# A nanobody on the helical face of a nucleotidyltransferase substrate binding protein-like protein

The starting design is a nanobody (VHH) that lies against a helical surface of its target, a nucleotidyltransferase substrate binding protein-like protein, or possibly one domain of it. CDR2 makes most of the contacts, with help from CDR1 and the framework.

Target sequence: MSEDIRWLQRFDHFKKAYAQLQEALQLMSERELSNIEKQGSIQAFEFTYELAWNVLRDYLIWQGIESVSGSRDAIRESFKRELISDGHAWLAMLQDRNRTVHTYNEATANQIIEHLRTQYAQLFAEFVVTFQAKADEELAGF

Starting nanobody: QVQLVESGGGLVQAGGSLRLSCAASGSISNLLLIGWYRQAPGKQRELVAAIDSVGTAAYADSVKGRFTLSRDNAKNTVYLQMNSLKPEDTAVYYCNVLGLNDYWGQGTQVTVSS

Predicted starting complex, target first:
Amino acid sequence: MSEDIRWLQRFDHFKKAYAQLQEALQLMSERELSNIEKQGSIQAFEFTYELAWNVLRDYLIWQGIESVSGSRDAIRESFKRELISDGHAWLAMLQDRNRTVHTYNEATANQIIEHLRTQYAQLFAEFVVTFQAKADEELAGF
Amino acid sequence: QVQLVESGGGLVQAGGSLRLSCAASGSISNLLLIGWYRQAPGKQRELVAAIDSVGTAAYADSVKGRFTLSRDNAKNTVYLQMNSLKPEDTAVYYCNVLGLNDYWGQGTQVTVSS
């Protein structure tokens, strides 16, 4: 059954993570976030991004592309194959994800939250349209 | 469990415009990715646009620059503004929650004559 296809399972998990990130985005549009909410928003971004690049990697592997080893490779190959339209912006997400790994810093969190609101939310919306269309196409064969 | 009802379809000449509405039975301000799909006769249903909880929208290449999504949370409604319509846009249009809802409404017919 199609539910055994790894990138489809990963994409389902991505959609759940993205829904949680959308809670944070909506809250940001209504009021200033508390420090706990900022930390949660960063975590939601991290998780959503991690699942997104793994969907890219799993999809590429499923298409027969063997040597995808990490998020940078997945992003570059995806841009080459027009699975994503803005490889530079996706690499900026990678950079911001890396900034959250070592030490929580409120100034860094504020910058990432601003990038999320002004740039990254659009990338995830485009990603959803692209991969939902691919998921629908795969499932329609049943 | 959100129920969605499509309206606003009709017959229009090429180059014309239509505005479709997707009315929800409950609040759409929470968590939901609302998508517009279309299905032409003999073809599979395809996603053409999606909008997130804060109004961020994305579009399939075939409709970029011509279609615009918006949402009105006070009215629990998502709108699809379709401009510069082409005969290939002829289809039944549906809205749904991406990946979370198996229910499909009756849709709304859009017919674009040359």

Numbering runs sequentially along each chain and follows no antibody scheme. All structures here are computed, as is every judgment of whether binding rises, falls or holds; nothing is measured.

In CDR2, Asp52, Ser53 and Val54 meet target Gln22, Leu25 and Gln26, while Thr56, Ala57 and Ala58 follow the stretch from target Gln122 to Val129. In CDR1, Ser29 reaches target Gln26, and Leu33 rests against target Tyr18 and Val128. Framework Leu47 covers target Val129 and Gln132, and Gln44 touches target Ala140.

Each variant is built on, and compared with, the best design so far, called the template.

## The CDR1 edge

The first replacement is Ser29 to Asp, at a binder residue whose backbone hydrogen-bonds to target Gln26. The binder bearing it is predicted to engage the target about as tightly as the template does. Asp29 makes no lasting contact, and the hydrogen bond from binder Ser53 to the backbone of target Gln22 also disappears. Neither bond seems essential by itself, and the template stays.

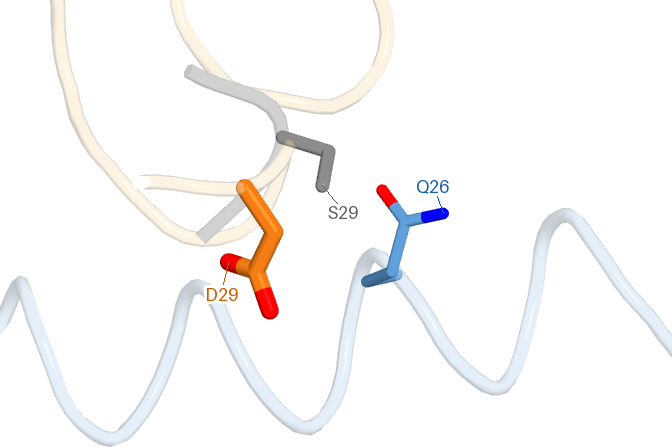
Ser29 to Asp beside target Gln26, with the old side chain gray, the new one orange and target residues blue, as in all the close-ups. These views use one predicted model apiece and draw its polar contacts as dashes; the discussion ignores those that don't recur across predictions.

Binder Leu31, which has no steady partner on the target, is changed to Thr. Engineered into the template, this replacement is predicted to preserve binding. Thr31 now lies against target Glu23, but this contact is probably too peripheral to matter, and it is not kept.

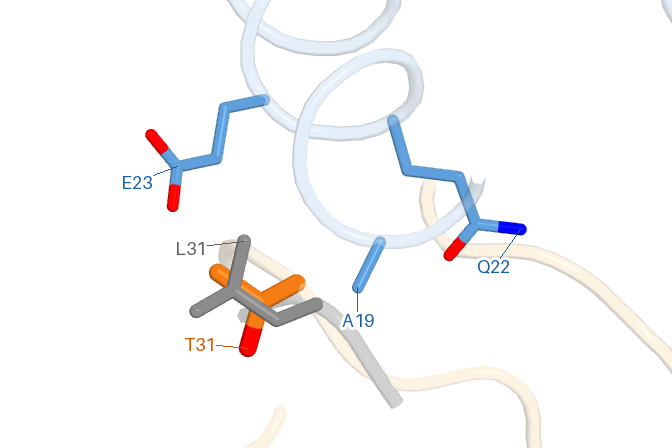
Leu31 to Thr, with target Ala19, Gln22 and Glu23.

The same unengaged residue is next given a branched hydrocarbon, Leu31 to Ile. The change leaves predicted affinity about where it was. Ile31 finds no partner either, and the Ser53 bond to the target Gln22 backbone again drops out at no evident cost. The template is unchanged.

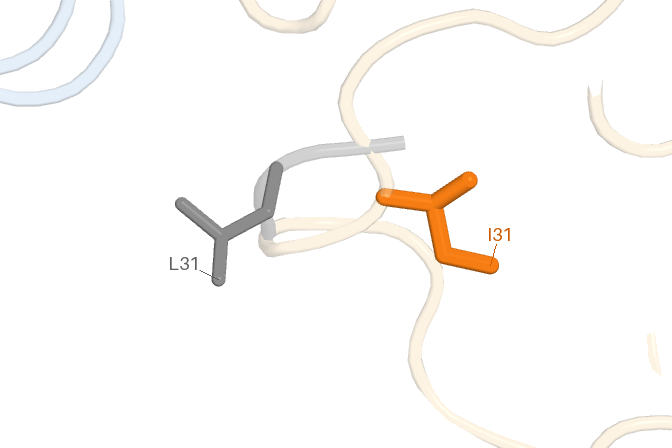
Leu31 to Ile, with the old binder laid onto the new pose and no target residue close enough to draw.

## The CDR2 strand and the flanking loops

Ala50 to Val is combined with Asp52 to Lys. In the template, Ala50 grazes target Val129 and Asp52 lies against target Gln22. The binder bearing both is predicted to engage the target far less tightly, and the pair is dropped. No reliable binding pose emerges, so there are no new contacts to inspect. Added bulk or the reversed charge could be responsible, but the two replacements cannot be separated.

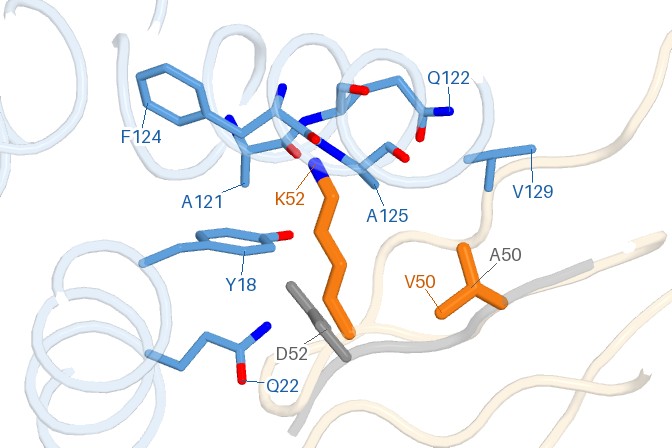
Asp52 to Lys and Ala50 to Val near target Tyr18, Gln22, Ala125 and Val129, with the variant laid onto the earlier pose.

Leu31 to Ile returns alongside Gly99 to Leu in CDR3, where the glycine only brushes target Lys15 and Gln132. Engineered into the template, the pair is expected to preserve binding. Ile31 remains free, while Leu99 settles against target Lys15 and Ala19. There is evidently room for a side chain here, but this one brings no clear gain and is not retained.

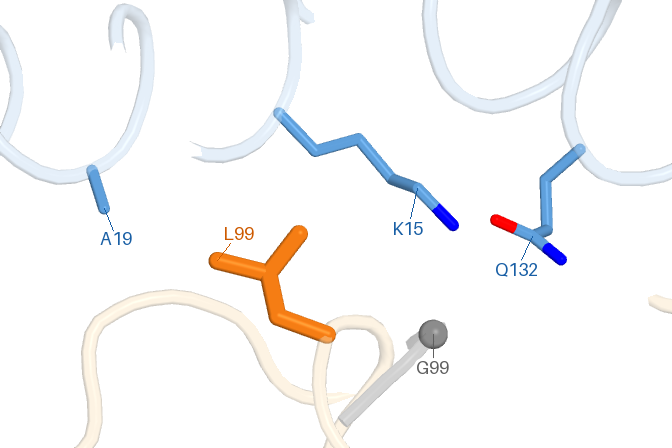
Gly99 to Leu, with target Lys15, Ala19 and Gln132.

Asn30 to Arg alters a CDR1 residue with no stable target contact. Within the binder, the change does not appreciably alter predicted affinity. The arginine is equally unattached, which suggests that its charge stays in solvent. The template stands.

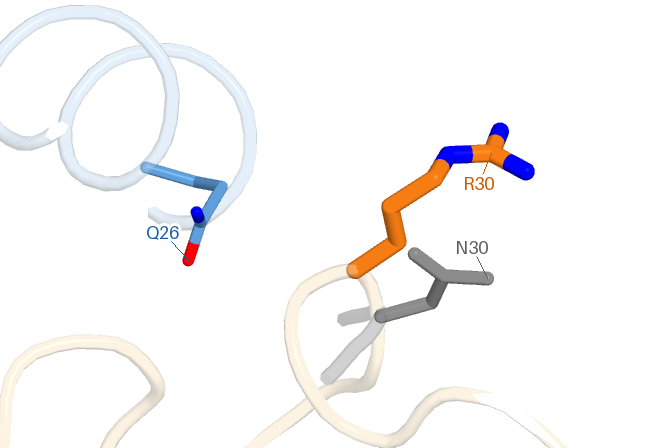
Asn30 to Arg, with target Gln26.

Ala50 to Phe and Asp52 to Leu revisit the binder residues beside target Val129 and Gln22, respectively. This variant is predicted to engage the target far more weakly than the template and is discarded. The complex cannot be modelled with confidence. Both pairs tried here enlarge residue 50 and remove the carboxylate at 52, so crowding and loss of the aspartate remain equally plausible causes.

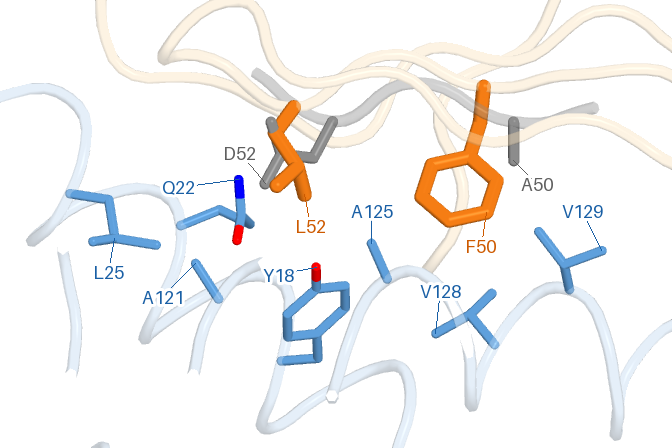
Asp52 to Leu and Ala50 to Phe, with target residues including Tyr18, Gln22, Val128 and Val129.

Leu33 to Lys comes with Thr56 to Ala. The leucine sits against target Tyr18 and Val128, and the threonine against target Gln122. Together the replacements loosen predicted binding greatly, and neither is kept. The variant has no dependable pose. Putting a charge against an aromatic and aliphatic patch is likely to be costly, though trimming Thr56 may also contribute.

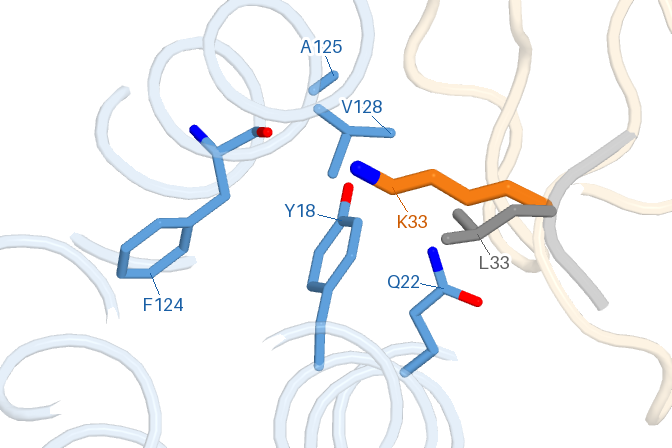
Leu33 to Lys near target Tyr18, Gln22 and Val128, with the variant laid onto the earlier pose.

Ser53 to Asp is paired with Gly99 to Asp. The serine hydrogen-bonds to the target Gln22 backbone, and the glycine lightly touches target Lys15 and Gln132. The double change sharply decreases predicted affinity and is set aside. No convincing pose is found. Aspartate cannot donate a hydrogen bond as a serine hydroxyl can, and it would bring negative charge near target Glu23, but Asp99 could share the blame.

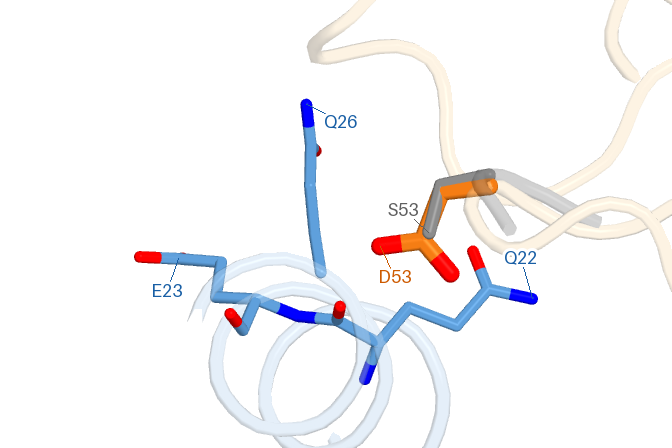
Ser53 to Asp near target Gln22, Glu23 and Gln26, with the variant laid onto the earlier pose.

Ser53 to Asp is then combined with Thr56 to Leu, altering the binder's contacts with target Gln22 and Gln122. The binder bearing these is predicted to engage the target far less tightly, so the template stays. Again the pose is uncertain. Asp53 is common to this variant and the previous one, which makes it a suspect without isolating it. Since losing the serine's hydrogen bond was tolerated earlier, an unwelcome charge is the likelier explanation.

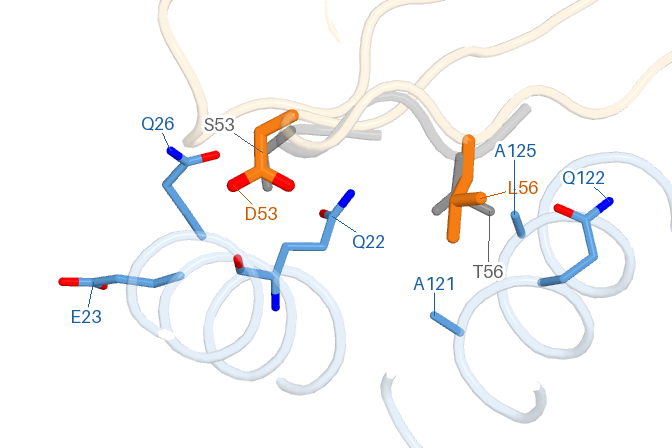
Ser53 to Asp and Thr56 to Leu, with target residues including Gln22, Glu23, Ala121 and Gln122.

Gly99 to Glu is made alone, at the binder position that skims target Lys15 and Gln132. Engineered into the template, it is predicted to preserve binding, and it is not adopted. Glu99 only grazes target Lys15 and Ala19, with no salt bridge to the lysine. An acid is therefore tolerable here, which adds indirectly to the suspicion of Asp53.

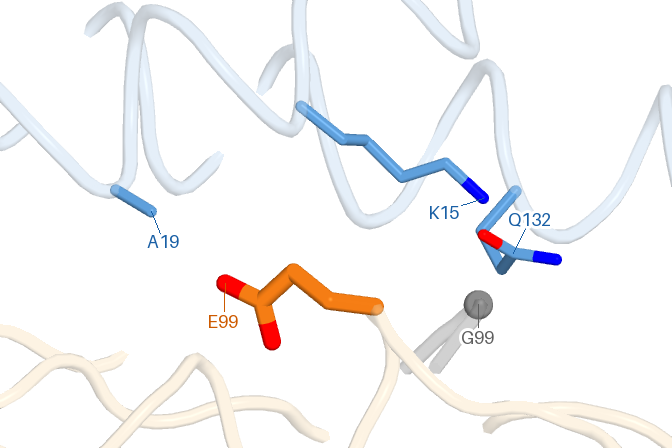
Gly99 to Glu, with target Lys15, Ala19 and Gln132.

Ser29 to Leu accompanies Ala58 to Thr. The Ser29 backbone bonds to target Gln26, while Ala58 nestles among target Ala125, Glu126 and Val129. The changes greatly decrease predicted affinity and are dropped. No trustworthy pose results. Position 29 has already accepted aspartate, so a branched, polar side chain in the snug site at 58 seems the likelier problem, although the pair does not prove it.

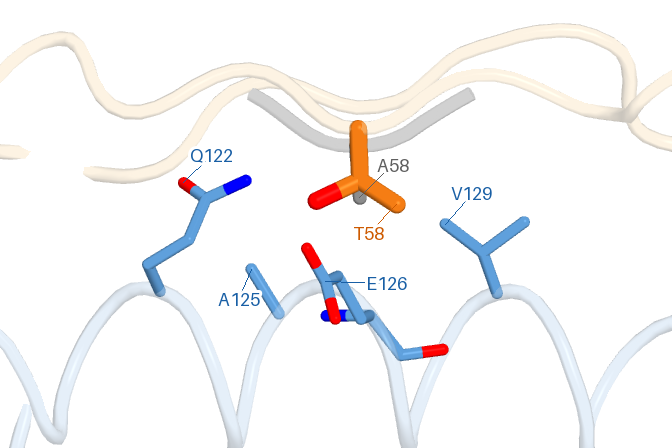
Ala58 to Thr, with target Gln122, Ala125, Glu126 and Val129.

## The CDR2 tip and the rim

Ser53 to Ile and Val54 to Asn change the tip of CDR2, where the serine bonds to the target Gln22 backbone and the valine lies against target Leu25 and Gln26. The binder bearing both is predicted to engage the target less tightly, and the template stays. Ile53 rests against target Gln22 and Gln26. Asn54 hydrogen-bonds to the backbone at those same residues and still touches Leu25 and Gln26. The new bonds may not repay the cost of burying an amide against leucine, or Ile53 may fit poorly.

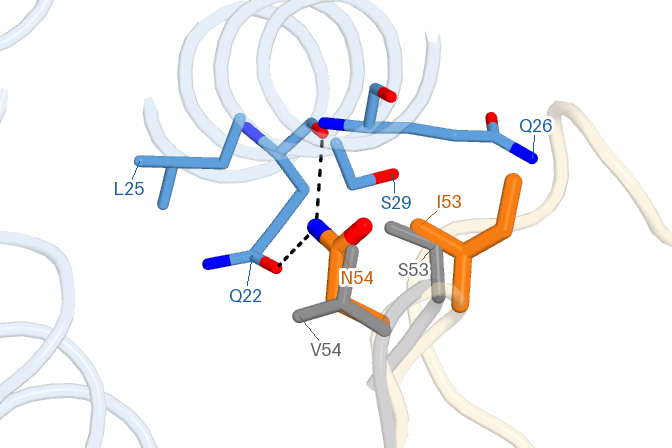
Val54 to Asn and Ser53 to Ile, with target Gln22, Leu25, Gln26 and Ser29.

Leu31 to Phe is combined with Gly99 to Ala. Leu31 has no steady contact, and Gly99 just reaches target Lys15 and Gln132. Engineered into the template, the pair tightens predicted binding, and this variant becomes the new template. Ala99 lies against target Lys15, while Phe31 makes no lasting contact. The contacts do not really explain the gain, since Leu99 also reached Lys15 without benefit. Either replacement might steady its loop, and neither can be credited alone.

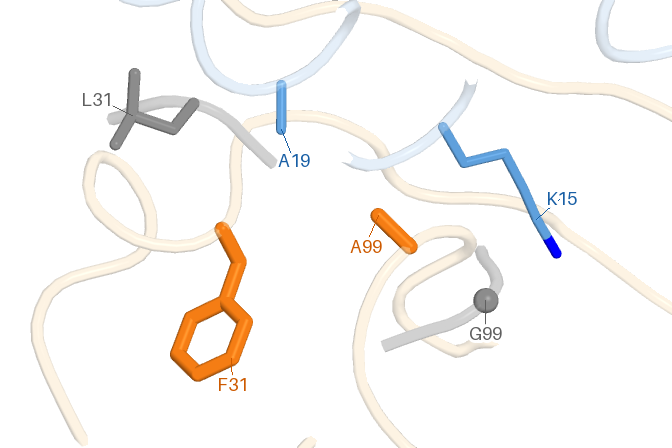
Gly99 to Ala and Leu31 to Phe, with target Lys15 and Ala19 and the old binder laid onto the new pose.

In the new template, binder Val54 rests against target Leu25. The change Val54 to Pro decreases predicted affinity and is not kept. Pro54 still touches Leu25, and binder Ser53 gains a hydrogen bond and close contact with target Gln26. The contacts thus give no reason for the loss; proline may constrain the turn unfavorably.

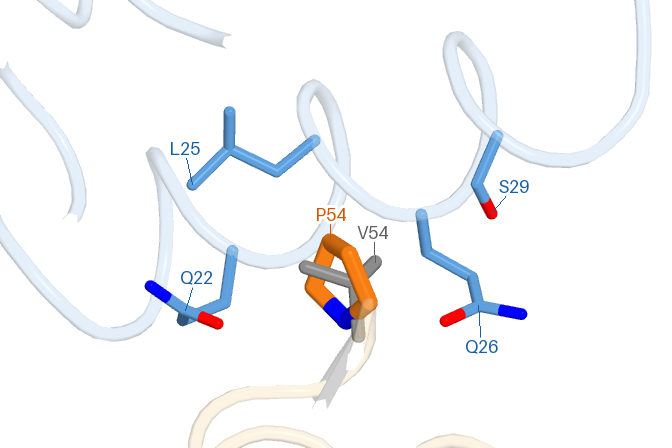
Val54 to Pro, with target Gln22, Leu25, Gln26 and Ser29.

## The CDR2 side chains facing the helices

Ala58 to Ser adds a hydroxyl to the binder methyl seated among target Ala125, Glu126 and Val129. The binder bearing it is predicted to engage the target far less tightly, so the template stays. Ser58 keeps the same neighbors, but binder Leu32 loses its contact with target Gln22 and Ser53 loses its backbone hydrogen bond there, while Leu33 gains contact with target Val128. A hydroxyl buried without a partner probably unsettles the whole pose, which would also fit the earlier Thr58 variant.

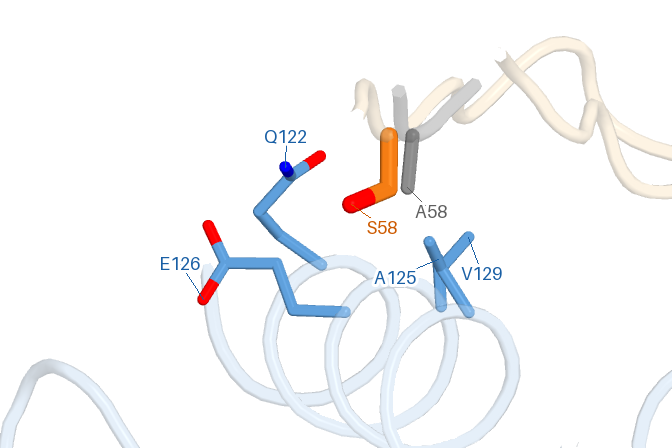
Ala58 to Ser, with target Gln122, Ala125, Glu126 and Val129.

Val54 to Ile lengthens the binder side chain that meets target Leu25. Engineered into the template, it tightens predicted binding greatly, and the variant becomes the template. Ile54 keeps Leu25 and also reaches target Arg117, while binder Leu98 gains contact with target Val128. The extra carbon probably fills space between the target's helices while preserving valine's branched, nonpolar character, a combination that neither asparagine nor proline offers.

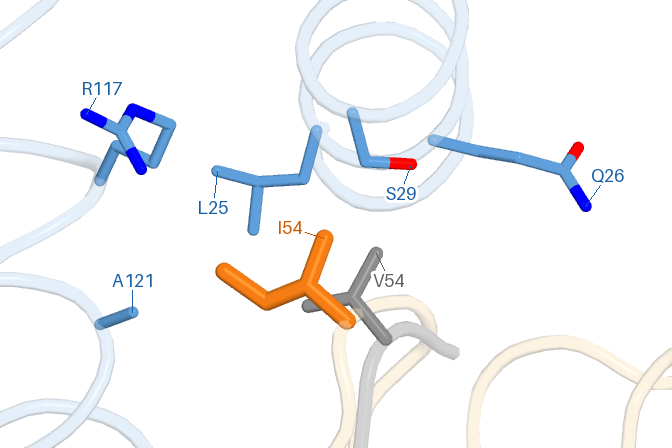
Val54 to Ile, with target Leu25, Gln26, Ser29, Arg117 and Ala121.

Ala50 to Gly removes a binder methyl that lightly touches target Val128 and Val129. The change decreases predicted affinity and is not carried forward. Gly50 only brushes Val129, and binder Ala99 loses its contact with target Lys15. The methyl may fill a small gap or stiffen the strand, as glycine tends to destabilize beta structure.

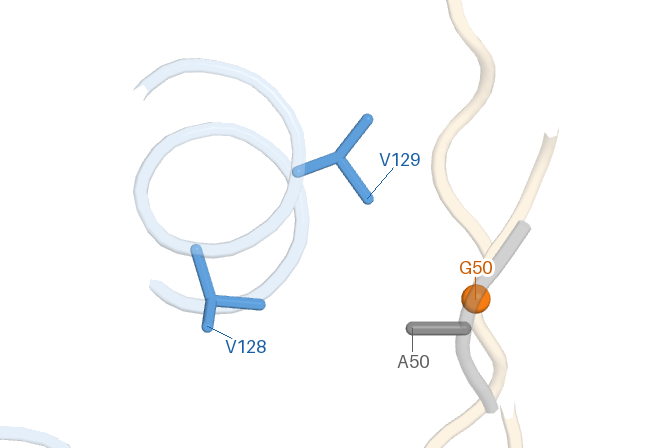
Ala50 to Gly, with target Val128 and Val129.

## The whole interface

The best design carries Leu31 to Phe, Val54 to Ile and Gly99 to Ala. It is predicted to bind far more tightly than the starting nanobody, with a confidently modelled interface.

Final nanobody: QVQLVESGGGLVQAGGSLRLSCAASGSISNFLLIGWYRQAPGKQRELVAAIDSIGTAAYADSVKGRFTLSRDNAKNTVYLQMNSLKPEDTAVYYCNVLALNDYWGQGTQVTVSS

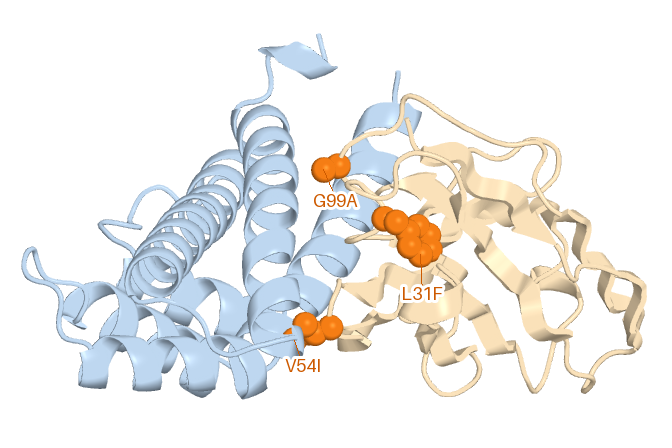
The final complex, with the target pale blue, the binder pale orange and the side chains that differ from the start as orange spheres.

The predictions favor a closely fitted CDR2. Binder position 54 wants a branched hydrophobic side chain long enough to span target Leu25 and Arg117, with isoleucine the best of those tried. Positions 58 and 50 favor alanine, facing the target surface from Ala125 to Val129. Asp52 and Ser53 are best left against target Gln22, where the serine makes side-chain and backbone hydrogen bonds, and Thr56 and Ala57 against target Gln122, though the evidence at 52, 53 and 56 comes from paired replacements and 57 is untested.

Around this core, the model places binder Leu32 and Leu33 along the target helix from Tyr18 to Gln26, Leu98 on target Val128, and framework Leu47 on target Val129 and Gln132. At the rim, Phe31 and Ala99 are favored as a pair, while the other replacements that leave the core untouched make little difference.

The predictions argue against a hydroxyl at 58, proline at 54 and glycine at 50. Less certainly, they discourage charge at 33 or 53, and bulk at 50 combined with loss of Asp52. On this target, well-fitted nonpolar side chains appear to count for more than added hydrogen bonds.